Substitutions in a nanobody against the Cytophagales UPF0102 protein DCE41_20520

The target, UPF0102 protein DCE41_20520 (possibly one domain of it): MGDQQKTGNQGEVLAQTFLERKGYTLEAKNYRYGKGEIDLVMRAADGWLVFVEVKARKNDFYGNPEQFVSRNQIRQIQKAAEGYLENNGWTPKIRFDIVAILLTNPPQLEHLEDAF

The starting nanobody, a VHH of 125 residues: QVQLVETGGGLVQAGGSLRLSCAASGRTSSINFMAWFRQAPGTEREFVALISGLGVAIYADSVKGRFVISRDNDKNMAYLQMNSLKSEDTAIYYCGAGLSLRSGGLRSPEGIDYWGQGTQVTVSS

Co-folded model of the target and the binder:
Amino acid sequence: MGDQQKTGNQGEVLAQTFLERKGYTLEAKNYRYGKGEIDLVMRAADGWLVFVEVKARKNDFYGNPEQFVSRNQIRQIQKAAEGYLENNGWTPKIRFDIVAILLTNPPQLEHLEDAF
Amino acid sequence: QVQLVETGGGLVQAGGSLRLSCAASGRTSSINFMAWFRQAPGTEREFVALISGLGVAIYADSVKGRFVISRDNDKNMAYLQMNSLKSEDTAIYYCGAGLSLRSGGLRSPEGIDYWGQGTQVTVSS
Repeated sequence: MGDQQKTGNQGEVLAQTFLERKGYTLEAKNYRYGKGEIDLVMRAADGWLVFVEVKARKNDFYGNPEQFVSRNQIRQIQKAAEGYLENNGWTPKIRFDIVAILLTNPPQLEHLEDAF
Repeated sequence: QVQLVETGGGLVQAGGSLRLSCAASGRTSSINFMAWFRQAPGTEREFVALISGLGVAIYADSVKGRFVISRDNDKNMAYLQMNSLKSEDTAIYYCGAGLSLRSGGLRSPEGIDYWGQGTQVTVSS
């Protein structure tokens, strides 16, 4: 709980900074709707509304192939995105991205656009 | 510069399982992700699964919960475990490798920089 939350918070800061350098702007952080949560809601430079799941881990395990977003988590994220659209304005230009982070020094980041 | 070789295809009854392997050789340090696509006769090559360098897996909706992609970084291998196979899974399965994790390329053949020759998977009823 504590270590995982610290890793997640560190990863969210890194992901936001990384995306902002790519021209994204933050619209919401840790957006909750019902039981769903979206780590970052960003606006891409091309105008797409991007719902971002951040997957951060420590550098104890190289190339862990089982690191993925579960089907249940995807449903919860998609439901929260529907809530965001209802409350903040509907648009057809939406995308769900993953930012994966290995917390090495320096951190290694991957940005998987349109991941689900 | 990168060569990909698929193995593990074959004939299997519906409900059965197969495990595909993809061996990468050459300049493998440049690979950012490995993926599986498939193509049935008369169709376009369709995305099946992808695994990133940091181990994030992405699946097509049609295979979620049945297929598992994994990799072995030390051996430059990617694997596709296919369970609960259906007749509609019959296709040539292609391993792909991409050099960039860019928008519009991950789920589409245009995002793949190197292709294997493919391995046939046939699921009989």

The site centres on the target's strand residues Ile98, Ala100, Leu102, Glu110 and Leu112, with Gln67 on a helix and a loop running from Glu113 to Phe116. The nanobody meets it with CDR2 (here, positions 51 to 59) and CDR3 (101 to 107). Numbering is sequential along each chain and follows no antibody scheme. All structures and binding outcomes here are computed, and none is measured.

Round 1 puts methionine in place of the binder's Ile58, which rests on the target's Leu112 and Ala115, and asparagine in place of Ser103, which hydrogen bonds to the target's Glu113. The pair is predicted to impair binding. No reliable pose emerges, and the loss cannot be assigned to either substitution. The starting design remains the running best.

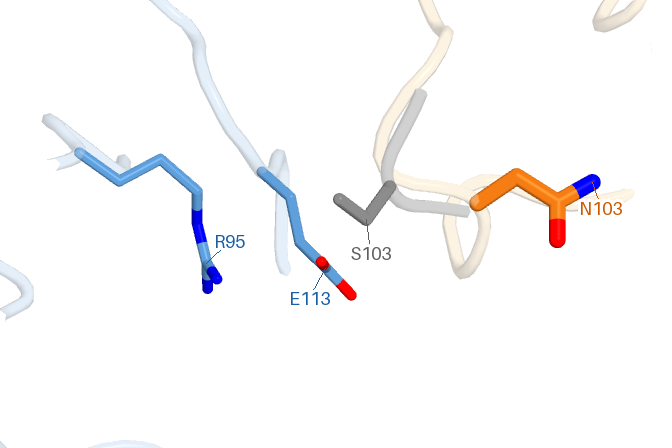
Asparagine in place of Ser103, overlaid on the earlier pose near Arg95 and Glu113, with the old side chain gray, the new one orange and target residues blue. Throughout, dashed lines are the polar contacts of just the one model drawn; the discussion ignores those that don't recur across predictions.

Round 2 tries methionine in place of the binder's Val56 and valine in place of Leu101. Both original residues touch the target's Leu112, with Val56 also reaching Ile98 and Leu101 reaching Glu110. This variant is a far poorer predicted binder and is dropped. Its placement is uncertain, but since both newcomers are hydrophobic, shape may matter as well as greasiness.

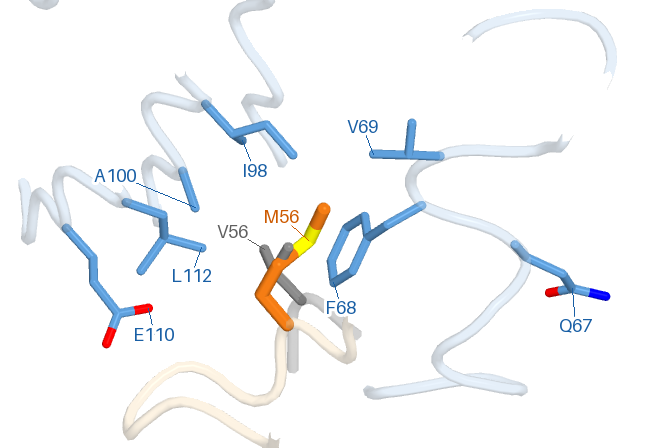
Methionine in place of Val56, with target residues including Ile98, Ala100 and Leu112.

Round 3 has valine in place of the binder's Gly53, whose backbone hydrogen bonds to the target's Glu110, and histidine in place of Val56, the contact with Ile98 and Leu112. Together they are predicted to impair binding severely, and neither is kept. There is no dependable pose to inspect. Valine could crowd the turn, or a polar ring could suit the hydrophobic patch badly.

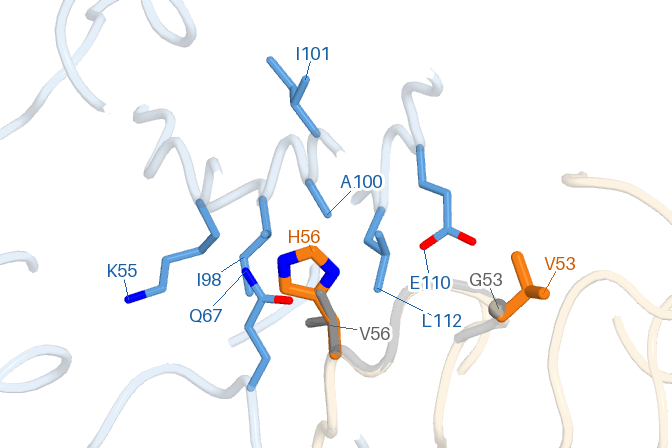
Valine in place of Gly53 and histidine in place of Val56, overlaid on the earlier pose near the target's Ile98, Glu110 and Leu112.

Round 4 places arginine at the binder's position 58, where isoleucine lies against the target's Leu112 and Ala115. The result is a much poorer predicted binder, also discarded. The model cannot settle on a complex. A long, charged side chain is probably a bad match for those two nonpolar neighbours.

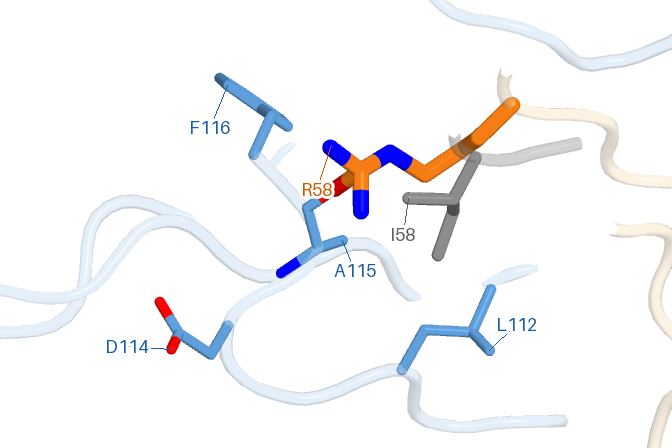
Arginine in place of Ile58, near the target's Leu112, Asp114, Ala115 and Phe116.

Round 5 puts glutamate in place of the binder's Arg102, which only grazes the target's Glu113. The substitution is predicted to improve binding and enters the running best. Glu102 forms a salt bridge with the target's Lys22 and lies against His111 and Glu113. The binder's Thr-free CDR3 also adjusts: Leu101 gains a backbone hydrogen bond with Glu113, while Ser103 loses its hold on that residue. In the framework, Lys64 meets the target's Arg71. The new salt bridge and backbone pairing plausibly outweigh the repulsion between Glu102 and Glu113.

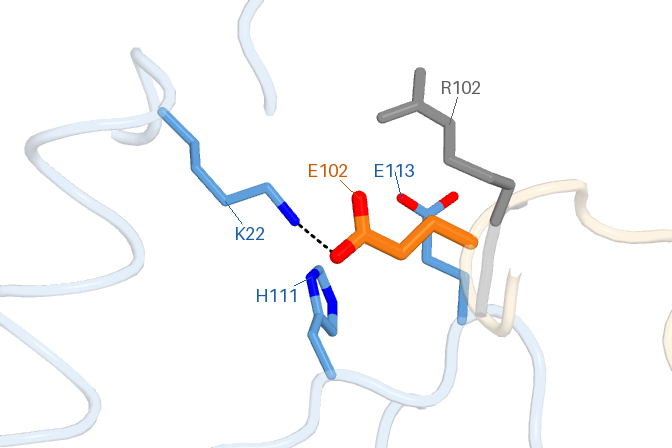
Glutamate in place of Arg102, with the target's Lys22, His111 and Glu113.

Round 6 tries glutamine in place of the binder's Gly55, which in the running best makes only faint contact with the target's Gln67. Predicted binding is essentially unchanged, so glycine stays. The glutamine brushes the target's Arg57, Tyr62, Glu66 and Gln67 without engaging any firmly, suggesting that there is room here but little for this side chain to gain.

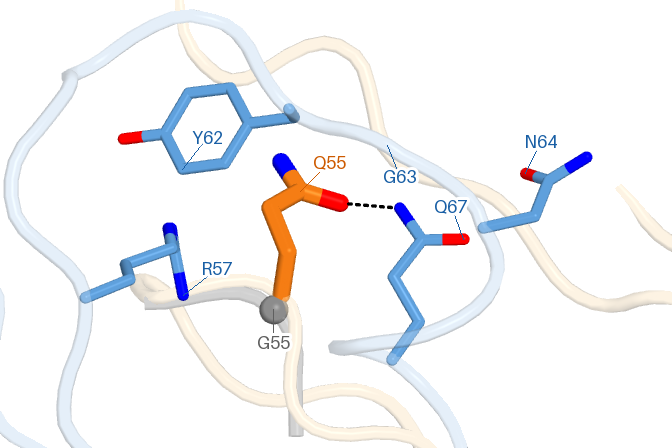
Glutamine in place of Gly55, near the target's Arg57, Tyr62 and Gln67.

Round 7 combines isoleucine in place of the binder's Val56 with threonine in place of Leu101. Val56 sits on the target's Ile98 and Leu112, while Leu101 touches Glu110 and Leu112 and pairs with the Glu113 backbone. The combination is a better predicted binder, and both substitutions are carried forward. Ile56 keeps valine's contacts and adds Lys55, Gln67 and Ala100. Thr101 gives up Glu110, keeps the other two contacts and hydrogen bonds to the His111 backbone. The binder's Arg107 also settles onto Ala115 and Phe116. Fuller packing at 56 and the added hydrogen bond at 101 could each help, but their shares cannot be separated.

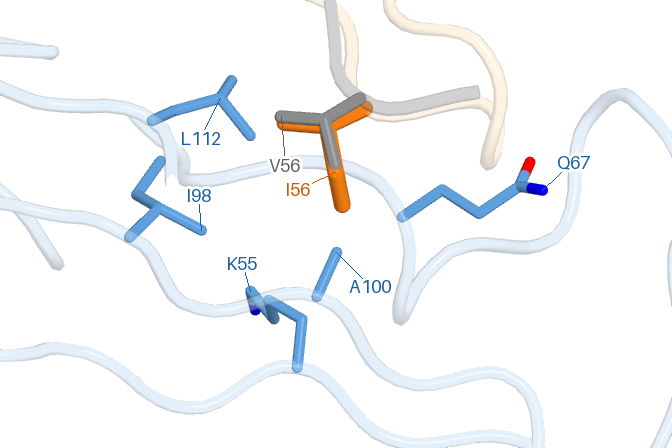
Isoleucine in place of Val56, among the target's Lys55, Gln67, Ile98, Ala100 and Leu112.

Round 8 puts aspartate in place of the binder's Leu54. The leucine nestles among the target's Ala100, Ile101, Leu102, Gln108, Leu109 and Glu110, with backbone hydrogen bonds to Arg57 and Glu110. This change is predicted to impair binding heavily, so leucine stays. No trustworthy pose is found. The likely trouble is burying a negative charge in a largely nonpolar pocket beside Glu110.

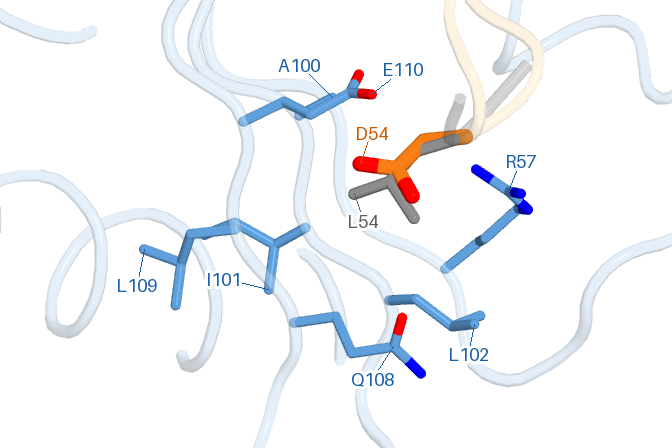
Aspartate in place of Leu54, overlaid on the earlier pose near the target's Ala100, Leu102 and Glu110.

Round 9 tries leucine in place of the binder's Arg107, which lies along the target's Ala115 and Phe116. The variant is a poorer predicted binder and is set aside. Leu107 hardly reaches Ala115 and loses Phe116, and a new contact between the binder's Ile51 and the target's Glu66 evidently does not compensate. Arginine's reach seems to matter at this end of the site.

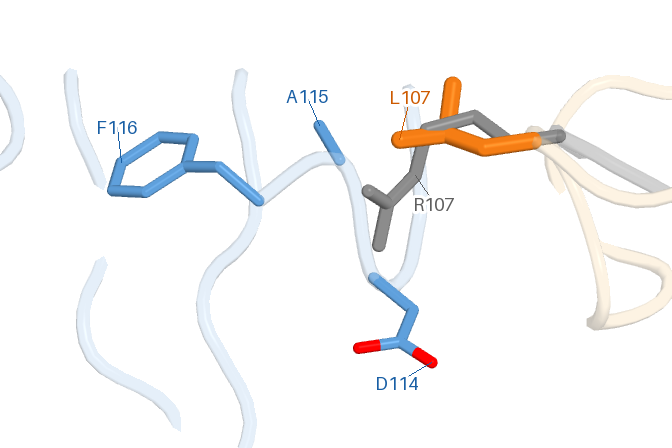
Leucine in place of Arg107, beside the target's Asp114, Ala115 and Phe116.

Round 10 has serine in place of the binder's Leu54, which fills the pocket by the target's Ala100 and Leu102, and glutamine in place of Ile58, now touching Ala115. The two are predicted to impair binding greatly and are not kept. The pose is again unreliable. Each trades a hydrophobic contact for a polar side chain, and either or both could be responsible.

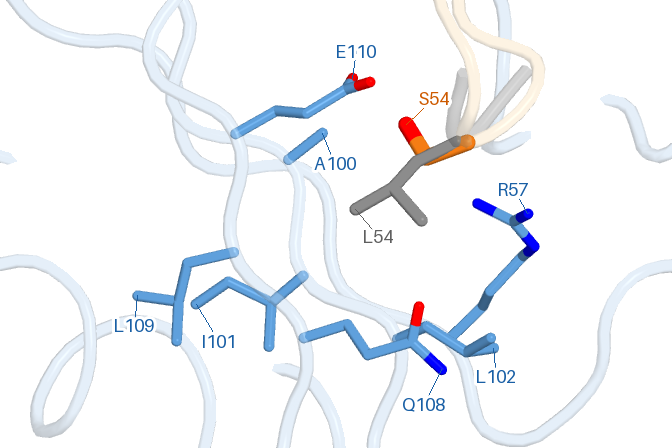
Serine in place of Leu54, overlaid on the earlier pose near the target's Ala100, Leu102 and Glu110.

Round 11 puts serine in place of the binder's Ile56, which contacts the target's Lys55, Gln67, Ile98, Ala100 and Leu112. This makes a far poorer predicted binder, and isoleucine is retained. Ser56 only skims Arg57, Gln67, Ala100 and Glu110. The binder's Leu54 also loses Ala100, and Arg107 comes off Ala115 and Phe116. A small polar residue apparently leaves the patch unfilled and loosens both loops.

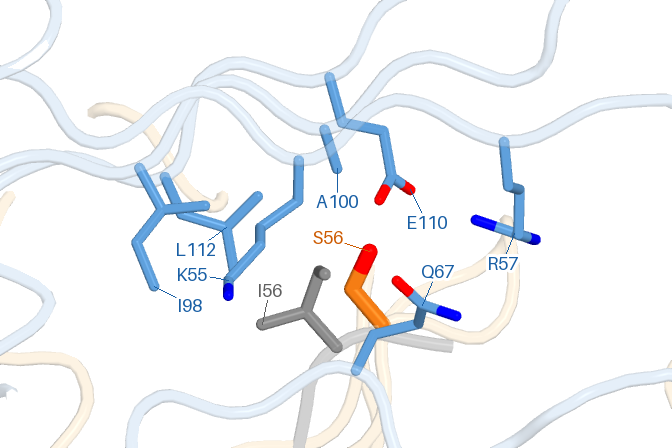
Serine in place of Ile56, with target residues including Gln67, Ile98, Ala100 and Leu112.

Round 12 tries phenylalanine in place of the binder's Leu54, the occupant of the pocket running from the target's Ala100 and Leu102 to Glu110. It is predicted to improve binding and joins the running best. Phe54 keeps most of leucine's contacts, loses Ile101 and Arg57, and engages the target's Phe61 through both packing and a backbone hydrogen bond. Elsewhere the binder's Arg107 gains a salt bridge with Asp114, and Ile56 lets go of Lys55. The larger ring probably fills the pocket better and helps recruit the loop carrying Phe61.

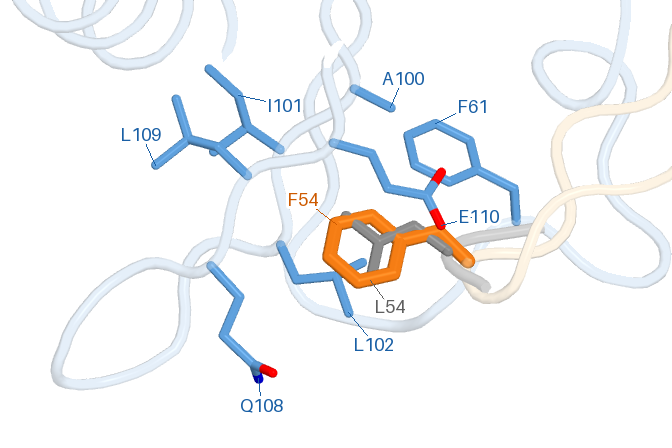
Phenylalanine in place of Leu54, among the target's Phe61, Ala100, Leu102 and Glu110.

Round 13 puts threonine in place of the binder's Ser52, which hydrogen bonds to the target's Glu110 and has a backbone hydrogen bond with Tyr62. The substitution is predicted to impair binding, so serine stays. Thr52 keeps both bonds and adds packing against Glu110 and Leu112, while the salt bridge between the binder's Arg107 and Asp114 disappears. The local contacts do not explain the decline, though the extra methyl may nudge a tight fit.

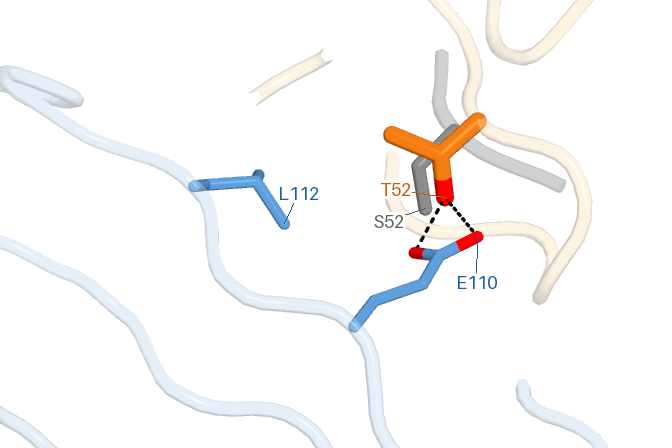
Threonine in place of Ser52, next to the target's Glu110 and Leu112.

Round 14 has glutamate in place of the binder's Tyr59, which makes no lasting contact with the target. The outcome is a better predicted binder, which becomes the running best. Glu59 lies against the target's Phe68, as does the binder's Ala57 now. Ser52 gains contact with Leu112, and framework Asp61 forms a salt bridge with the target's Arg71. Glu59 has no salt bridge of its own, so the benefit may come from letting this flank seat more closely.

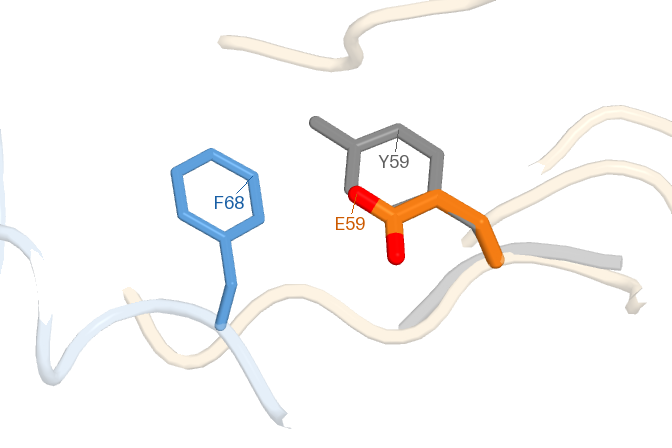
Glutamate in place of Tyr59, beside the target's Phe68.

Round 15 tries serine in place of the binder's Arg107. By now the arginine has a salt bridge with the target's Asp114, hydrogen bonds to the backbone of Asp114 and Ala115, and contact with Ala115 and Phe116. The variant is a much poorer predicted binder and is rejected. Ser107 holds nothing steadily. CDR2 shifts too, gaining contacts with the target's Lys55, Gln67 and Val69 while positions 51 to 53 lose Tyr62. As with leucine, a shorter, uncharged residue seems unable to secure the target's terminal loop.

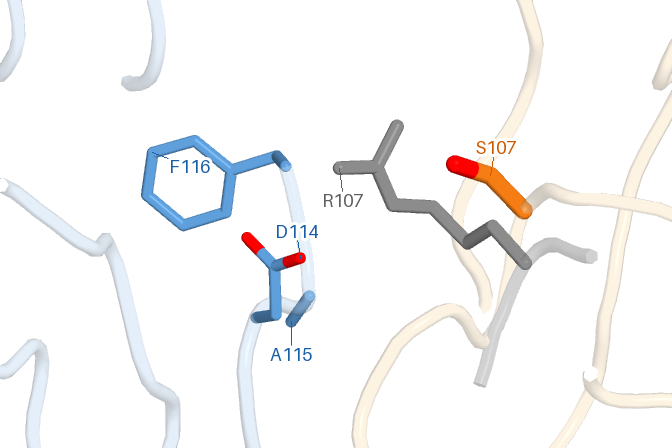
Serine in place of Arg107, near the target's Asp114, Ala115 and Phe116.

Round 16 puts leucine in place of the binder's Ser52, which bonds to the target's Glu110 and Tyr62 and touches Leu112. This is predicted to impair binding sharply, and serine remains. No credible pose results. Leucine lacks the hydroxyl for Glu110, and since even threonine costs something, crowding probably contributes.

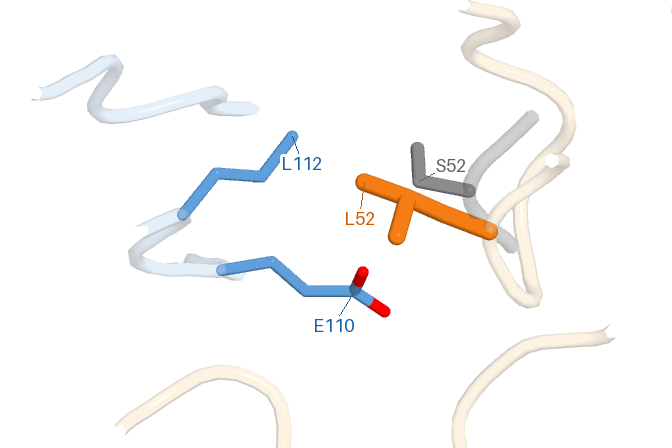
Leucine in place of Ser52, by the target's Glu110 and Leu112.

Round 17 combines methionine in place of the binder's Ile51, which rests on the target's Tyr62, with glutamate in place of Ser52, the hydrogen-bond partner of Glu110. The pair gives a far poorer predicted binder and is dropped. The complex cannot be placed with confidence. Glutamate would bring bulk and a like charge up to Glu110, although the methionine's part is unknown.

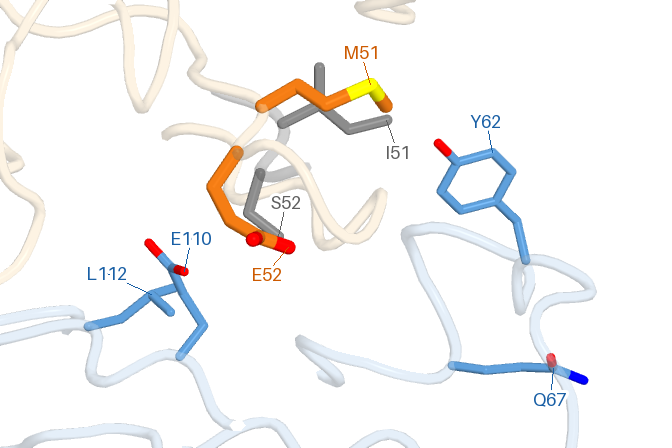
Methionine in place of Ile51 and glutamate in place of Ser52, near the target's Tyr62, Gln67, Glu110 and Leu112.

The overall best is the design from round 14, carrying Phe54, Ile56, Glu59, Thr101 and Glu102. It is a far better predicted binder than the start, and its interface is modelled with confidence.

Its sequence: QVQLVETGGGLVQAGGSLRLSCAASGRTSSINFMAWFRQAPGTEREFVALISGFGIAIEADSVKGRFVISRDNDKNMAYLQMNSLKSEDTAIYYCGAGLSTESGGLRSPEGIDYWGQGTQVTVSS

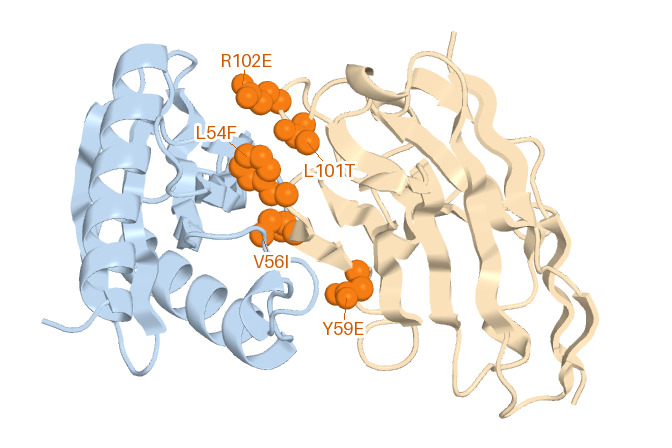
The final complex, with the target pale blue, the binder pale orange and the side chains that differ from the start as orange spheres.

The predictions favor a hydrophobic centre supplied by CDR2. That means an aromatic ring at binder position 54 for the pocket by the target's Ala100 and Leu102, isoleucine at 56 against Phe61, Ala100 and Leu112, and isoleucine at 58 against Ala115. Position 52 does best as serine, small and able to hydrogen bond to Glu110, while 55 tolerates glutamine without gain.

Around that centre, the predictions favor arginine at binder position 107 for the target's Asp114 to Phe116, glutamate at 102 facing Lys22, and glutamate at 59 beside Phe68. Threonine at 101 suits the backbone around His111, though it is tested only alongside Ile56. They argue against polar or charged residues at 54, 56 and 58, anything bulkier than serine at 52, and shorter, uncharged replacements for Arg107.